Picture an aspartate on a helix of our target, a negative charge sitting beside a greasy hollow. The target is a DUF86 domain-containing protein from the Terrabacteria group, and the binder is a nanobody. Nothing here has been tested at the bench: structures and binding outcomes alike come from computation.

Here is the target: MNERIRSILEHILEDAKDIIAFSQAVGTLEELRKNSLVKKGVVMSLLNIGELASKLPSEFTGEHSQVPWRSMVGMRNFAAHGYHIMNLEIVWDTAQTAIPELIDFIEDILKKGN

And here is the starting nanobody: EVQLVESGGGLVQPGGSLRLSCVGSGRNFNSYSMGWYRQAPGQEPEFLARISSLGRTRYADSVKGRFTISRDLAKSTVYLQMDYLKPEDTAVYYCNAFLPFTNEEAWGQGTQVTVSS

The two are predicted to dock like this:
């Protein structure tokens, strides 16, 4: 695996794990709604993941199409311009389901040296 | 654009069971996170359960242990098995789909569940 791609994946993994930690710190969507610091941390981490995903070559993302790379890149643009209009319920569910799955995918890719 | 059609609602006695189905169609339906919500008159919609494209589930505390979400990717269908139903479970039940990392979502038309003697 290209070292540039490996570095991108490792940074995505770091940001994804931060989202897990932030969401666990508040525990529920109701508590997330009340905590501006955690909201900003989760949203910024999603933005960073999207920025990093945008740097992956299309050949690589095509080989791993079960990961929603294009949606992740789109979240970057939306988070950057539309933070105030983000649906927190969707943000919460992304953190609770899609982020753990993303972590599993990336860890598997890095383990196999793809 | 995902399209969703719910079925399986109806009248059931307290303590009974019901299985709701949601058939989906559209581009990349199997990649969508699928969920169930309910809404009683004059109330905000309540989240019940959600299942990811890979089968990871989560439940609202109010239904944990009584409701089970599942999906059949080959049939493009999501199920909500509801056991030990109570009059408080009476509501319109909605199927919901969204694509993770987006604001893209779709809703079904809803199916009425009534728990009454």
């Amino acid at each position: 695996m290209n070292e540039r791609i490996r570095s991108i994946l490792e940074h995505i993994l770091e940001d994804a794990k931060d989202i897990i930690a932030f969401s666990q710190a508040v525990g529920t969507l109701e508590e997330l709604r009340k905590n501006s610091l955690v909201k900003k941390g989760v949203v910024m981490s999603l933005l960073n993941i999207g920025e990093l995903a945008s740097k992956l070559p299309s050949e690589f993302t095509g080989e791993h199409s079960q990961v929603p790379w294009r949606s992740m890149v789109g979240m970057r643009n939306f988070a950057a311009h539309g933070y105030h209009i983000m649906n927190l319920e969707i943000v919460w569910d992304t953190a609770q389901t899609a982020i753990p799955e993303l972590i599993d995918f990336i860890e598997d890719i890095l383990k196999k040296g793809n | 654009e995902v399209q969703l059609v719910e079925s399986g609602g109806g009248l059931v006695q307290p303590g009974g069971s019901l299985r709701l189905s949601c058939v989906g169609s559209g581009r990349n339906f199997n990649s969508y996170s699928m969920g169930w919500y309910r809404q009683a008159p004059g109330q905000e919609p309540e989240f019940l359960a959600r299942i990811s494209s890979l089968g990871r589930t989560r439940y609202a505390d109010s239904v944990k242990g009584r409701f089970t979400i599942s999906r059949d990717l080959a049939k493009s269908t999501v199920y909500l098995q509801m056991d030990y139903l109570k009059p408080e479970d009476t509501a319109v039940y909605y199927c919901n789909a969204f694509l993770p990392f987006t604001n893209e979502e779709a809703w079904g038309q809803g199916t009425q569940v009534t728990v009454s003697s």

That aspartate is target Asp93. Numbering runs sequentially along each chain, without an antibody scheme. Mutations are always in the binder, and the partners they touch belong to the target. Each candidate is built on the best design so far, the reference, and compared with it.

## Candidate 1

We begin in CDR3 with p.Asn103Leu, where the asparagine rests against target Phe78. On the matter of this mutation, predicted binding suffers. No reliable pose emerges. Leucine might seem a natural partner for an aromatic ring, but this spot may need a polar group.

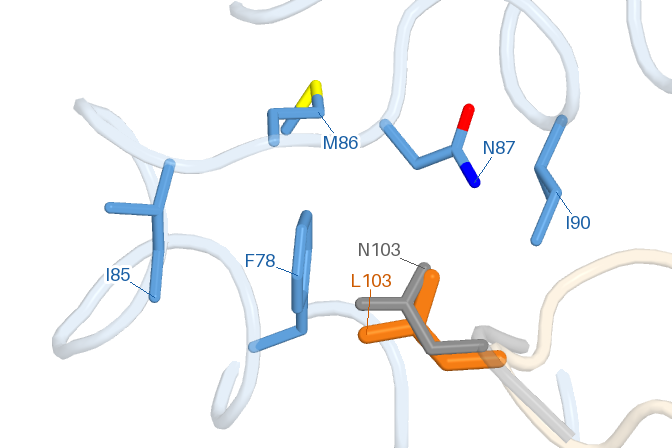
Binder p.Asn103Leu near target Phe78, Ile85 and Asn87, with the old side chain gray, the new one orange and the target blue. Each close-up shows one of several predicted models, with close polar atoms joined by dashes; the text follows the consensus of the predictions, so the two can differ.

## Candidate 2

Next come p.Leu54Thr in CDR2, with p.Leu99Phe and p.Thr102Pro in CDR3. Leu54 lies against target Glu101, Leu99 grazes Ser71, and Thr102 leans on that serine. Under these mutations, modelled affinity goes down. The placement is uncertain, and no single change can be blamed.

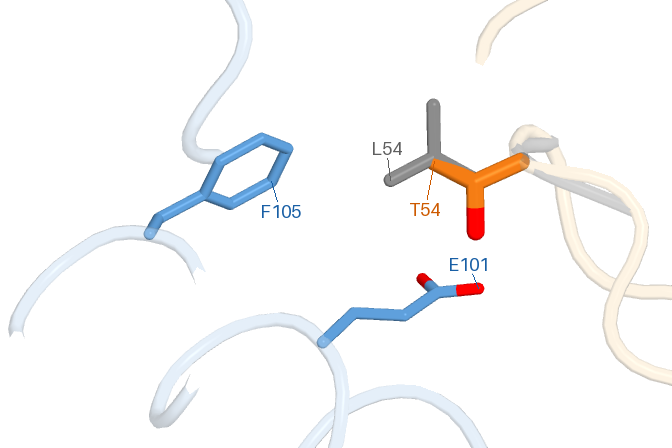
p.Leu54Thr, overlaid on the earlier pose, near target Glu101 and Phe105.

## Candidate 3

In CDR1, p.Ser33His replaces a serine hydrogen-bonded to target Asp93. Honestly, this mutant looks like an improvement in the prediction, and it becomes the reference. Histidine reaches Thr97 and Ala98, probably covering helix surface that serine leaves bare. Meanwhile binder Arg50 stops packing against Asp93, and binder Phe98 loses Ile90.

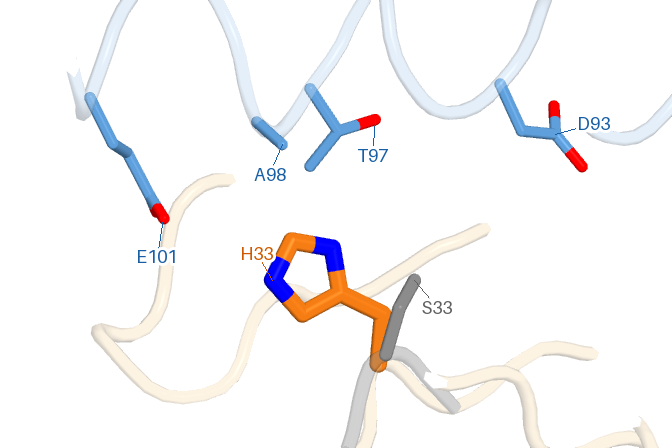
p.Ser33His near target Asp93, Thr97 and Ala98.

## Candidate 4

Now take p.Leu54Phe, where leucine touches target Glu101 and Phe105. Carrying it, the binder is expected to attach much less firmly. The model cannot settle on a pose, so perhaps the ring fits poorly in these surroundings.

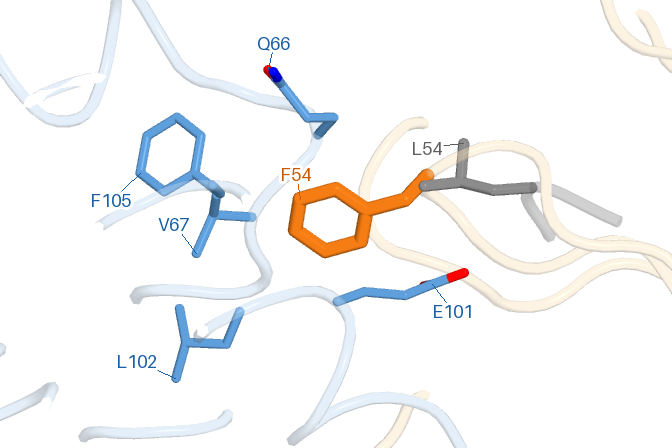
p.Leu54Phe near target Gln66, Glu101 and Phe105.

## Candidate 5

Here p.Leu99Lys joins p.Pro100Trp. The leucine skims target Ser71, and the proline sits on Ala98. For this pair, computed binding suffers badly, with no dependable pose. Added charge, added bulk or a loop missing its proline could each be responsible.

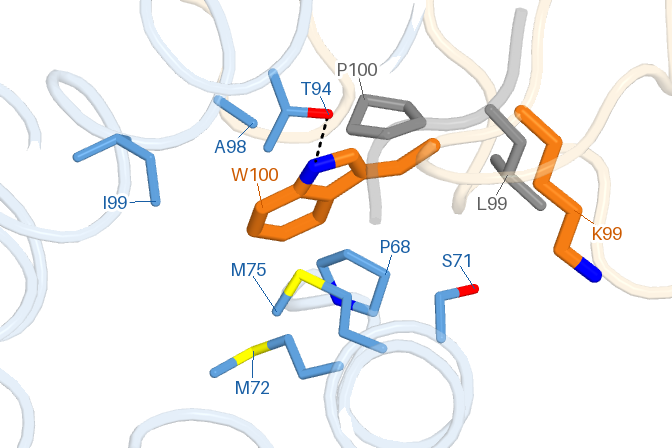
p.Leu99Lys and p.Pro100Trp near target Ser71, Met75 and Ala98.

## Candidate 6

With p.Phe101Asn, we change the ring that fills the hollow formed by target Leu46, Pro68, Ser71, Met72, Met75, Thr94, Ala98 and Ile99. Under this mutation, predicted affinity goes down steeply. The pose is unresolved. A small polar amide presumably makes a poor plug for an oily cavity.

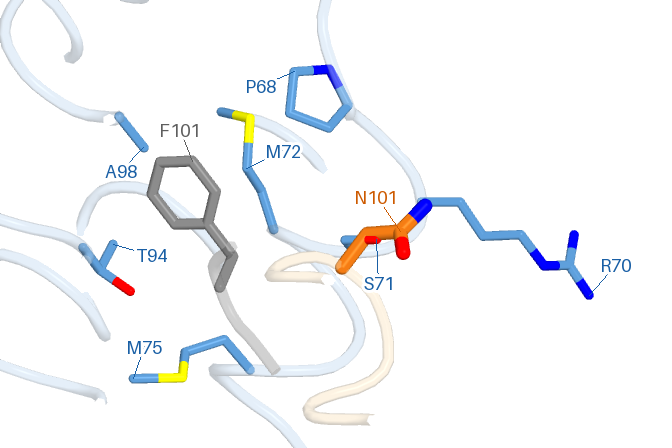
p.Phe101Asn, overlaid on the earlier pose, near target Met72, Met75 and Thr94.

## Candidate 7

What about p.Phe101Val, a nonpolar replacement for the same pocket-filling ring? Honestly, the modelled mutant looks like a big step backward. It too lacks a credible pose, suggesting that the pocket needs size and shape as well as greasiness.

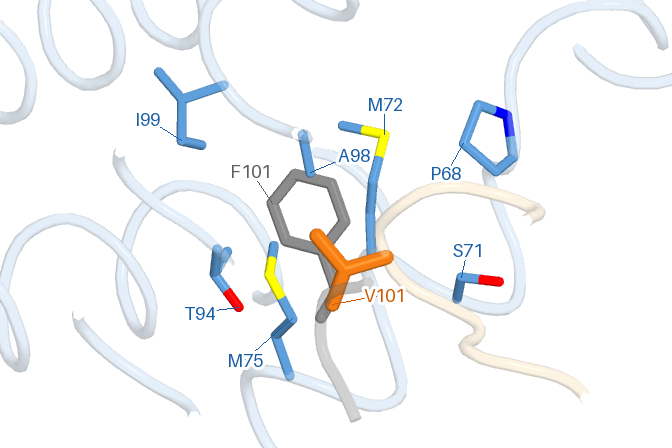
p.Phe101Val near target Met72, Met75 and Ile99.

## Candidate 8

This candidate combines p.Phe101Met, p.Thr102Gln and p.Glu105Arg. The old residues contact the pocket, target Ser71 and target Ile90, respectively. Carrying these, the binder is predicted to attach far less firmly. Its position is uncertain. Losing the ring is a plausible cause, though the other mutations may contribute.

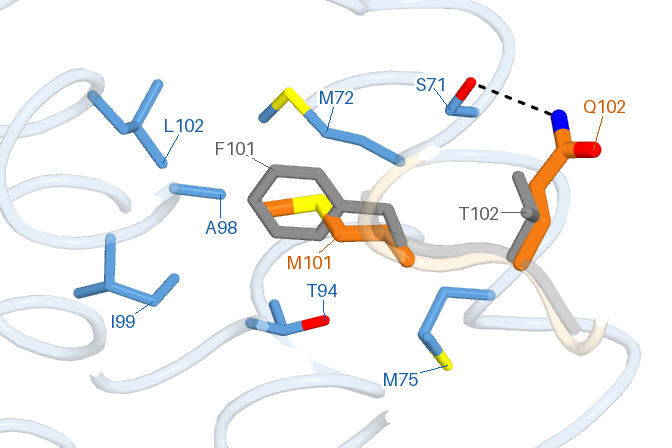
p.Phe101Met and p.Thr102Gln near target Ser71, Met72 and Met75.

## Candidate 9

Earlier in CDR3, p.Phe98Ile replaces a ring lying against target Asp93. On the matter of this swap, computed binding improves, and we carry it forward. Isoleucine keeps Asp93 and regains Ile90. A compact, branched side chain seems to nestle better against this helix.

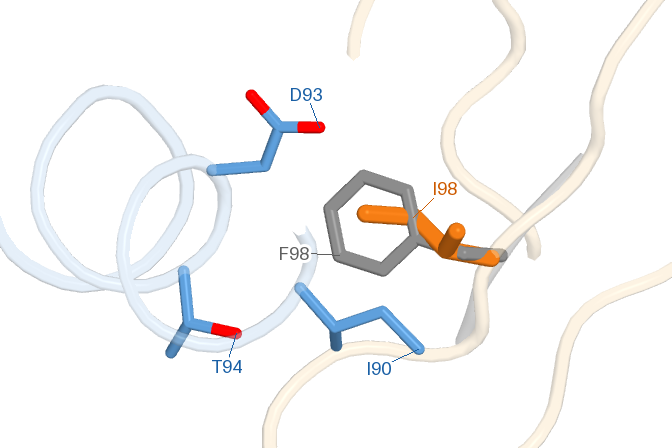
p.Phe98Ile near target Ile90, Asp93 and Thr94.

## Candidate 10

Now p.Ser52Gly and p.Ser53Asn in CDR2 accompany p.Glu105Gln. Ser52 hydrogen-bonds to target Glu101, Ser53 has no steady partner, and Glu105 touches Ile90. Under this trio, predicted affinity goes up, giving a new reference.

Gly52 only brushes Thr97 and Glu101, Asn53 hydrogen-bonds to the Gln66 backbone, and Gln105 stays on Ile90. Binder His33 gains a hydrogen bond to Glu101, binder Arg50 reaches Thr97, and binder Leu54 trades Phe105 for Gln66. CDR2 may be settling more snugly, but the credit is shared.

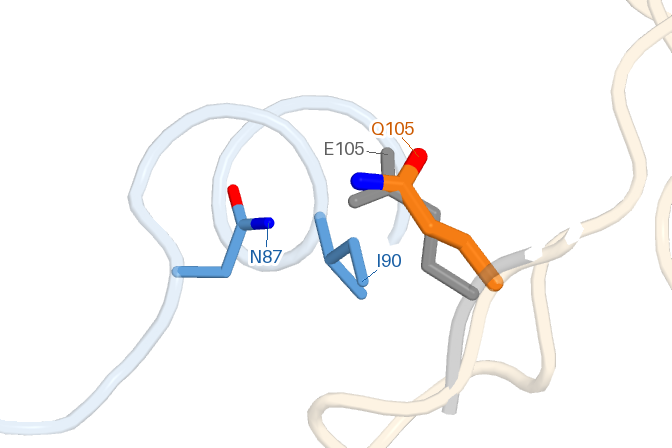
p.Glu105Gln near target Asn87 and Ile90.

## Candidate 11

We revisit p.Leu54Phe in this new setting. Leucine touches target Gln66 and Glu101, and its backbone hydrogen-bonds to the latter. Honestly, the prediction looks like a long step backward. Phenylalanine keeps those contacts, while binder Arg50 loses packing against Asp93. That hardly explains so large a drop.

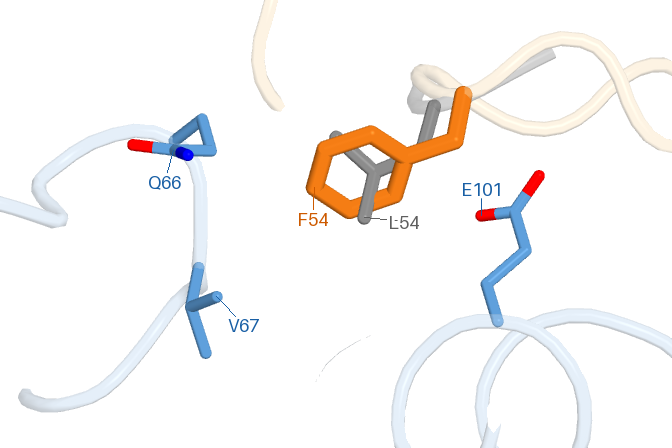
p.Leu54Phe near target Gln66, Val67 and Glu101.

## Candidate 12

Consider p.His33Tyr, p.Gly52Lys and p.Leu54Ile. His33 covers target Thr97 and Ala98 and bonds to Glu101, Gly52 sits lightly by Thr97 and Glu101, and Leu54 meets Gln66 and Glu101. Carrying all three, the binder is expected to hold far less firmly. No convincing pose appears, possibly because tyrosine and lysine crowd the helix.

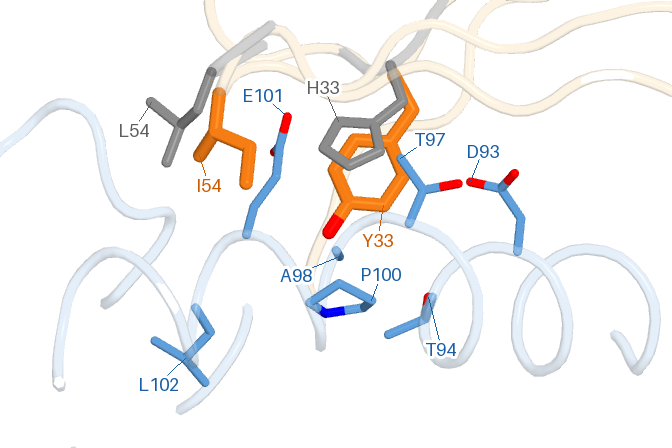
p.His33Tyr and p.Leu54Ile, overlaid on the earlier pose, near target Thr97, Ala98 and Glu101.

## Candidate 13

Here p.Leu54Phe comes with p.Gly55Leu and p.Pro100Leu. Leu54 touches target Gln66, both it and Gly55 offer backbone hydrogen bonds to Glu101, and Pro100 rests on Ala98. With this set, modelled binding suffers severely. The pose is undetermined. Replacing glycine and proline may reshape both loops, and Phe54 alone already fares poorly on this reference.

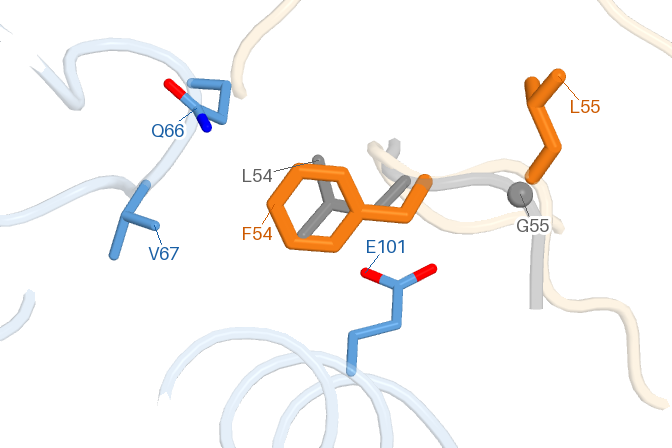
p.Leu54Phe and p.Gly55Leu near target Gln66, Val67 and Glu101.

## Candidate 14

In CDR1, p.Met34Leu changes a residue with no lasting target contact. Under it, predicted affinity holds about steady, and the reference stays. Leucine finds no partner either, which probably explains the indifference, although binder Gln105 slips off Ile90.

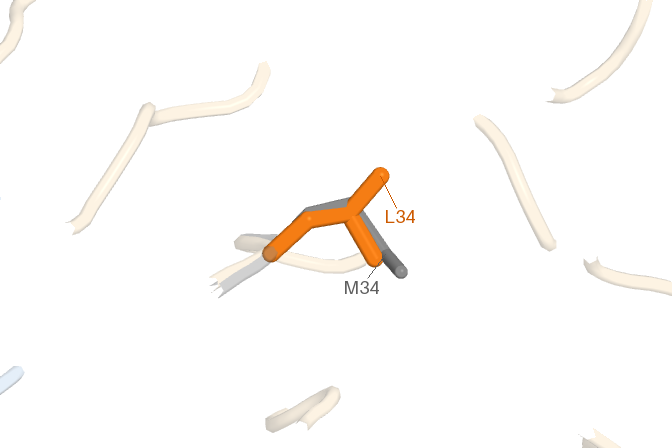
p.Met34Leu, with no target residue close enough to draw.

## Candidate 15

In CDR2, p.Arg58Asn replaces an arginine that forms a salt bridge with target Asp93, packs against Gln96 and hydrogen-bonds to Thr97. Honestly, the computed result looks like a major step backward. Asparagine keeps only the Thr97 bond, and binder Gln105 loses Ile90. The long, positive side chain is probably what matters.

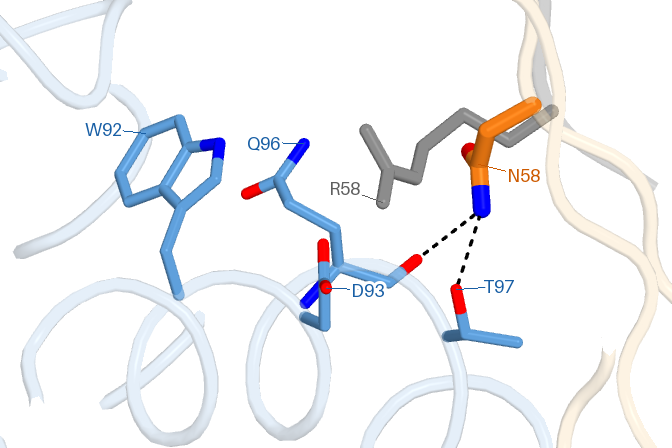
p.Arg58Asn near target Asp93, Gln96 and Thr97.

## Candidate 16

Now p.His33Leu is paired with p.Leu54Phe. Histidine contacts target Thr97, Ala98 and Glu101, while leucine contacts Gln66 and Glu101. Carrying both, the binder is predicted to attach more firmly, and this becomes the reference.

Leu33 gives up the Glu101 hydrogen bond but spans Asp93, Thr97 and Ala98, and Phe54 adds Val67. The backbone of binder Asn53 now bonds to Glu101, binder Pro100 gains Thr94, and binder Phe101 loses Ala98. Since Phe54 alone scores so differently, Leu33 may either accommodate the ring or outweigh its cost. We have not seen Leu33 by itself.

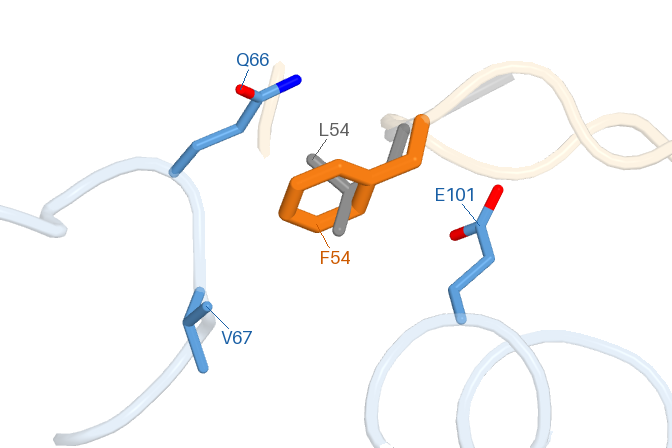
p.Leu54Phe near target Gln66, Val67 and Glu101.

## Candidate 17

Take p.Leu33Tyr with p.Phe101Glu. Leu33 lies along target Asp93, Thr97 and Ala98, and Phe101 fills the pocket, its backbone bonded to Thr94. On the matter of this pair, predicted binding suffers heavily. There is no trustworthy pose. Burying a charge among methionines is likely costly, and tyrosine may add crowding.

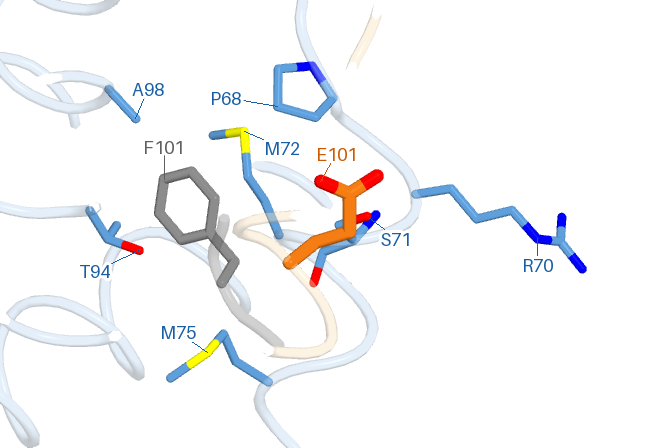
p.Phe101Glu, overlaid on the earlier pose, near target Met72, Met75 and Thr94.

## Candidate 18

Here we have p.Asn53Asp, p.Phe101Leu and p.Asn103Thr. Asn53 hydrogen-bonds to target Gln66 and Glu101, and Phe101 occupies the pocket. Asn103 touches Phe78 and Met86 and bonds to the backbone of Ile85 and Asn87. Under these mutations, modelled affinity falls sharply. The binder finds no clear placement, and losing either amide or the ring could explain it.

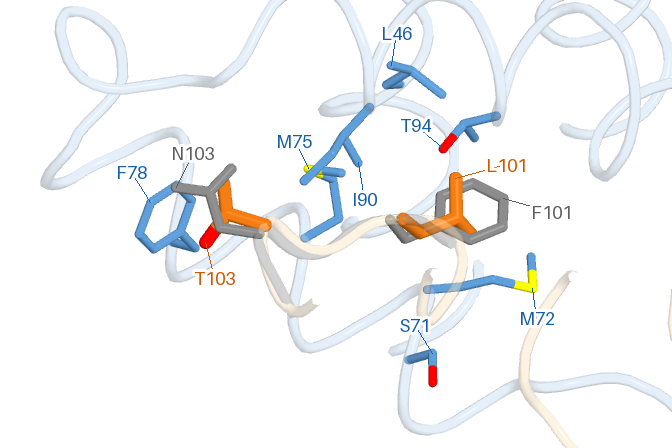
p.Phe101Leu and p.Asn103Thr near target Met72, Met75 and Phe78.

## Candidate 19

In CDR2, p.Arg50Tyr joins p.Phe54Arg. Arg50 forms a salt bridge with target Asp93 and touches Thr97, while Phe54 meets Gln66, Val67 and Glu101. Honestly, this mutant looks like a large step backward in the model. No pose is secure. The missing salt bridge is a suspect, though the mutations cannot be separated.

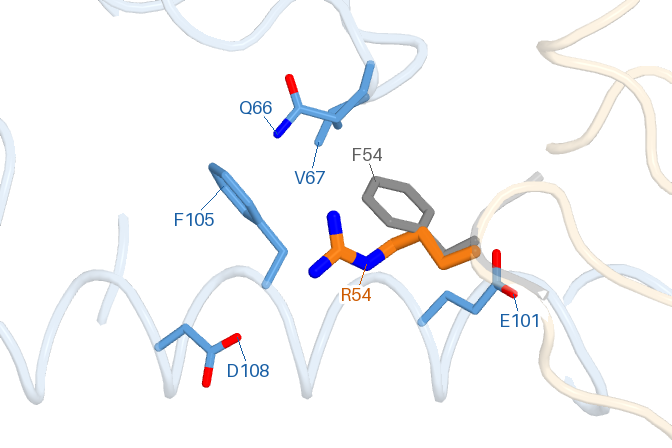
p.Phe54Arg near target Gln66, Glu101 and Phe105.

## What this target wants

The best design is candidate 16, carrying p.Ser33Leu, p.Ser52Gly, p.Ser53Asn, p.Leu54Phe, p.Phe98Ile and p.Glu105Gln. It is predicted to bind far better than the start, with a confidently modelled interface.

Its sequence is: EVQLVESGGGLVQPGGSLRLSCVGSGRNFNSYLMGWYRQAPGQEPEFLARIGNFGRTRYADSVKGRFTISRDLAKSTVYLQMDYLKPEDTAVYYCNAILPFTNEQAWGQGTQVTVSS

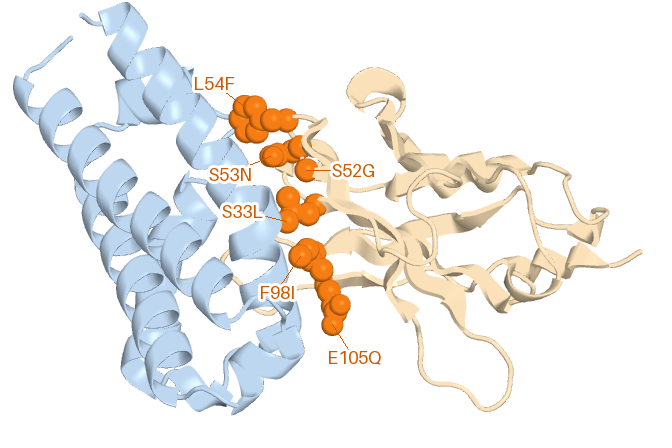
The final complex, with the target pale blue, the binder pale orange and side chains that differ from the start as orange spheres.

The predictions favor phenylalanine at binder position 101, filling the pocket around target Met72 and Met75, and arginines at 50 and 58 facing target Asp93. They favor medium-sized nonpolar side chains, Leu33 and Ile98, against the helix from target Ile90 to Ala98. At the edges, binder Asn53 and Asn103 supply amides for target backbone, while the CDR2 backbone bonds to target Glu101. Binder Gly52 and Gln105 belong to the favored design, though neither is tested alone.

What the predictions disfavor is a small or polar residue at binder 101, a leucine at 103, or a short neutral replacement for Arg58. Be cautious about replacing binder Gly55 or Pro100, where the evidence comes only from combinations. And treat Phe54 as conditional, since it is favored only alongside Leu33.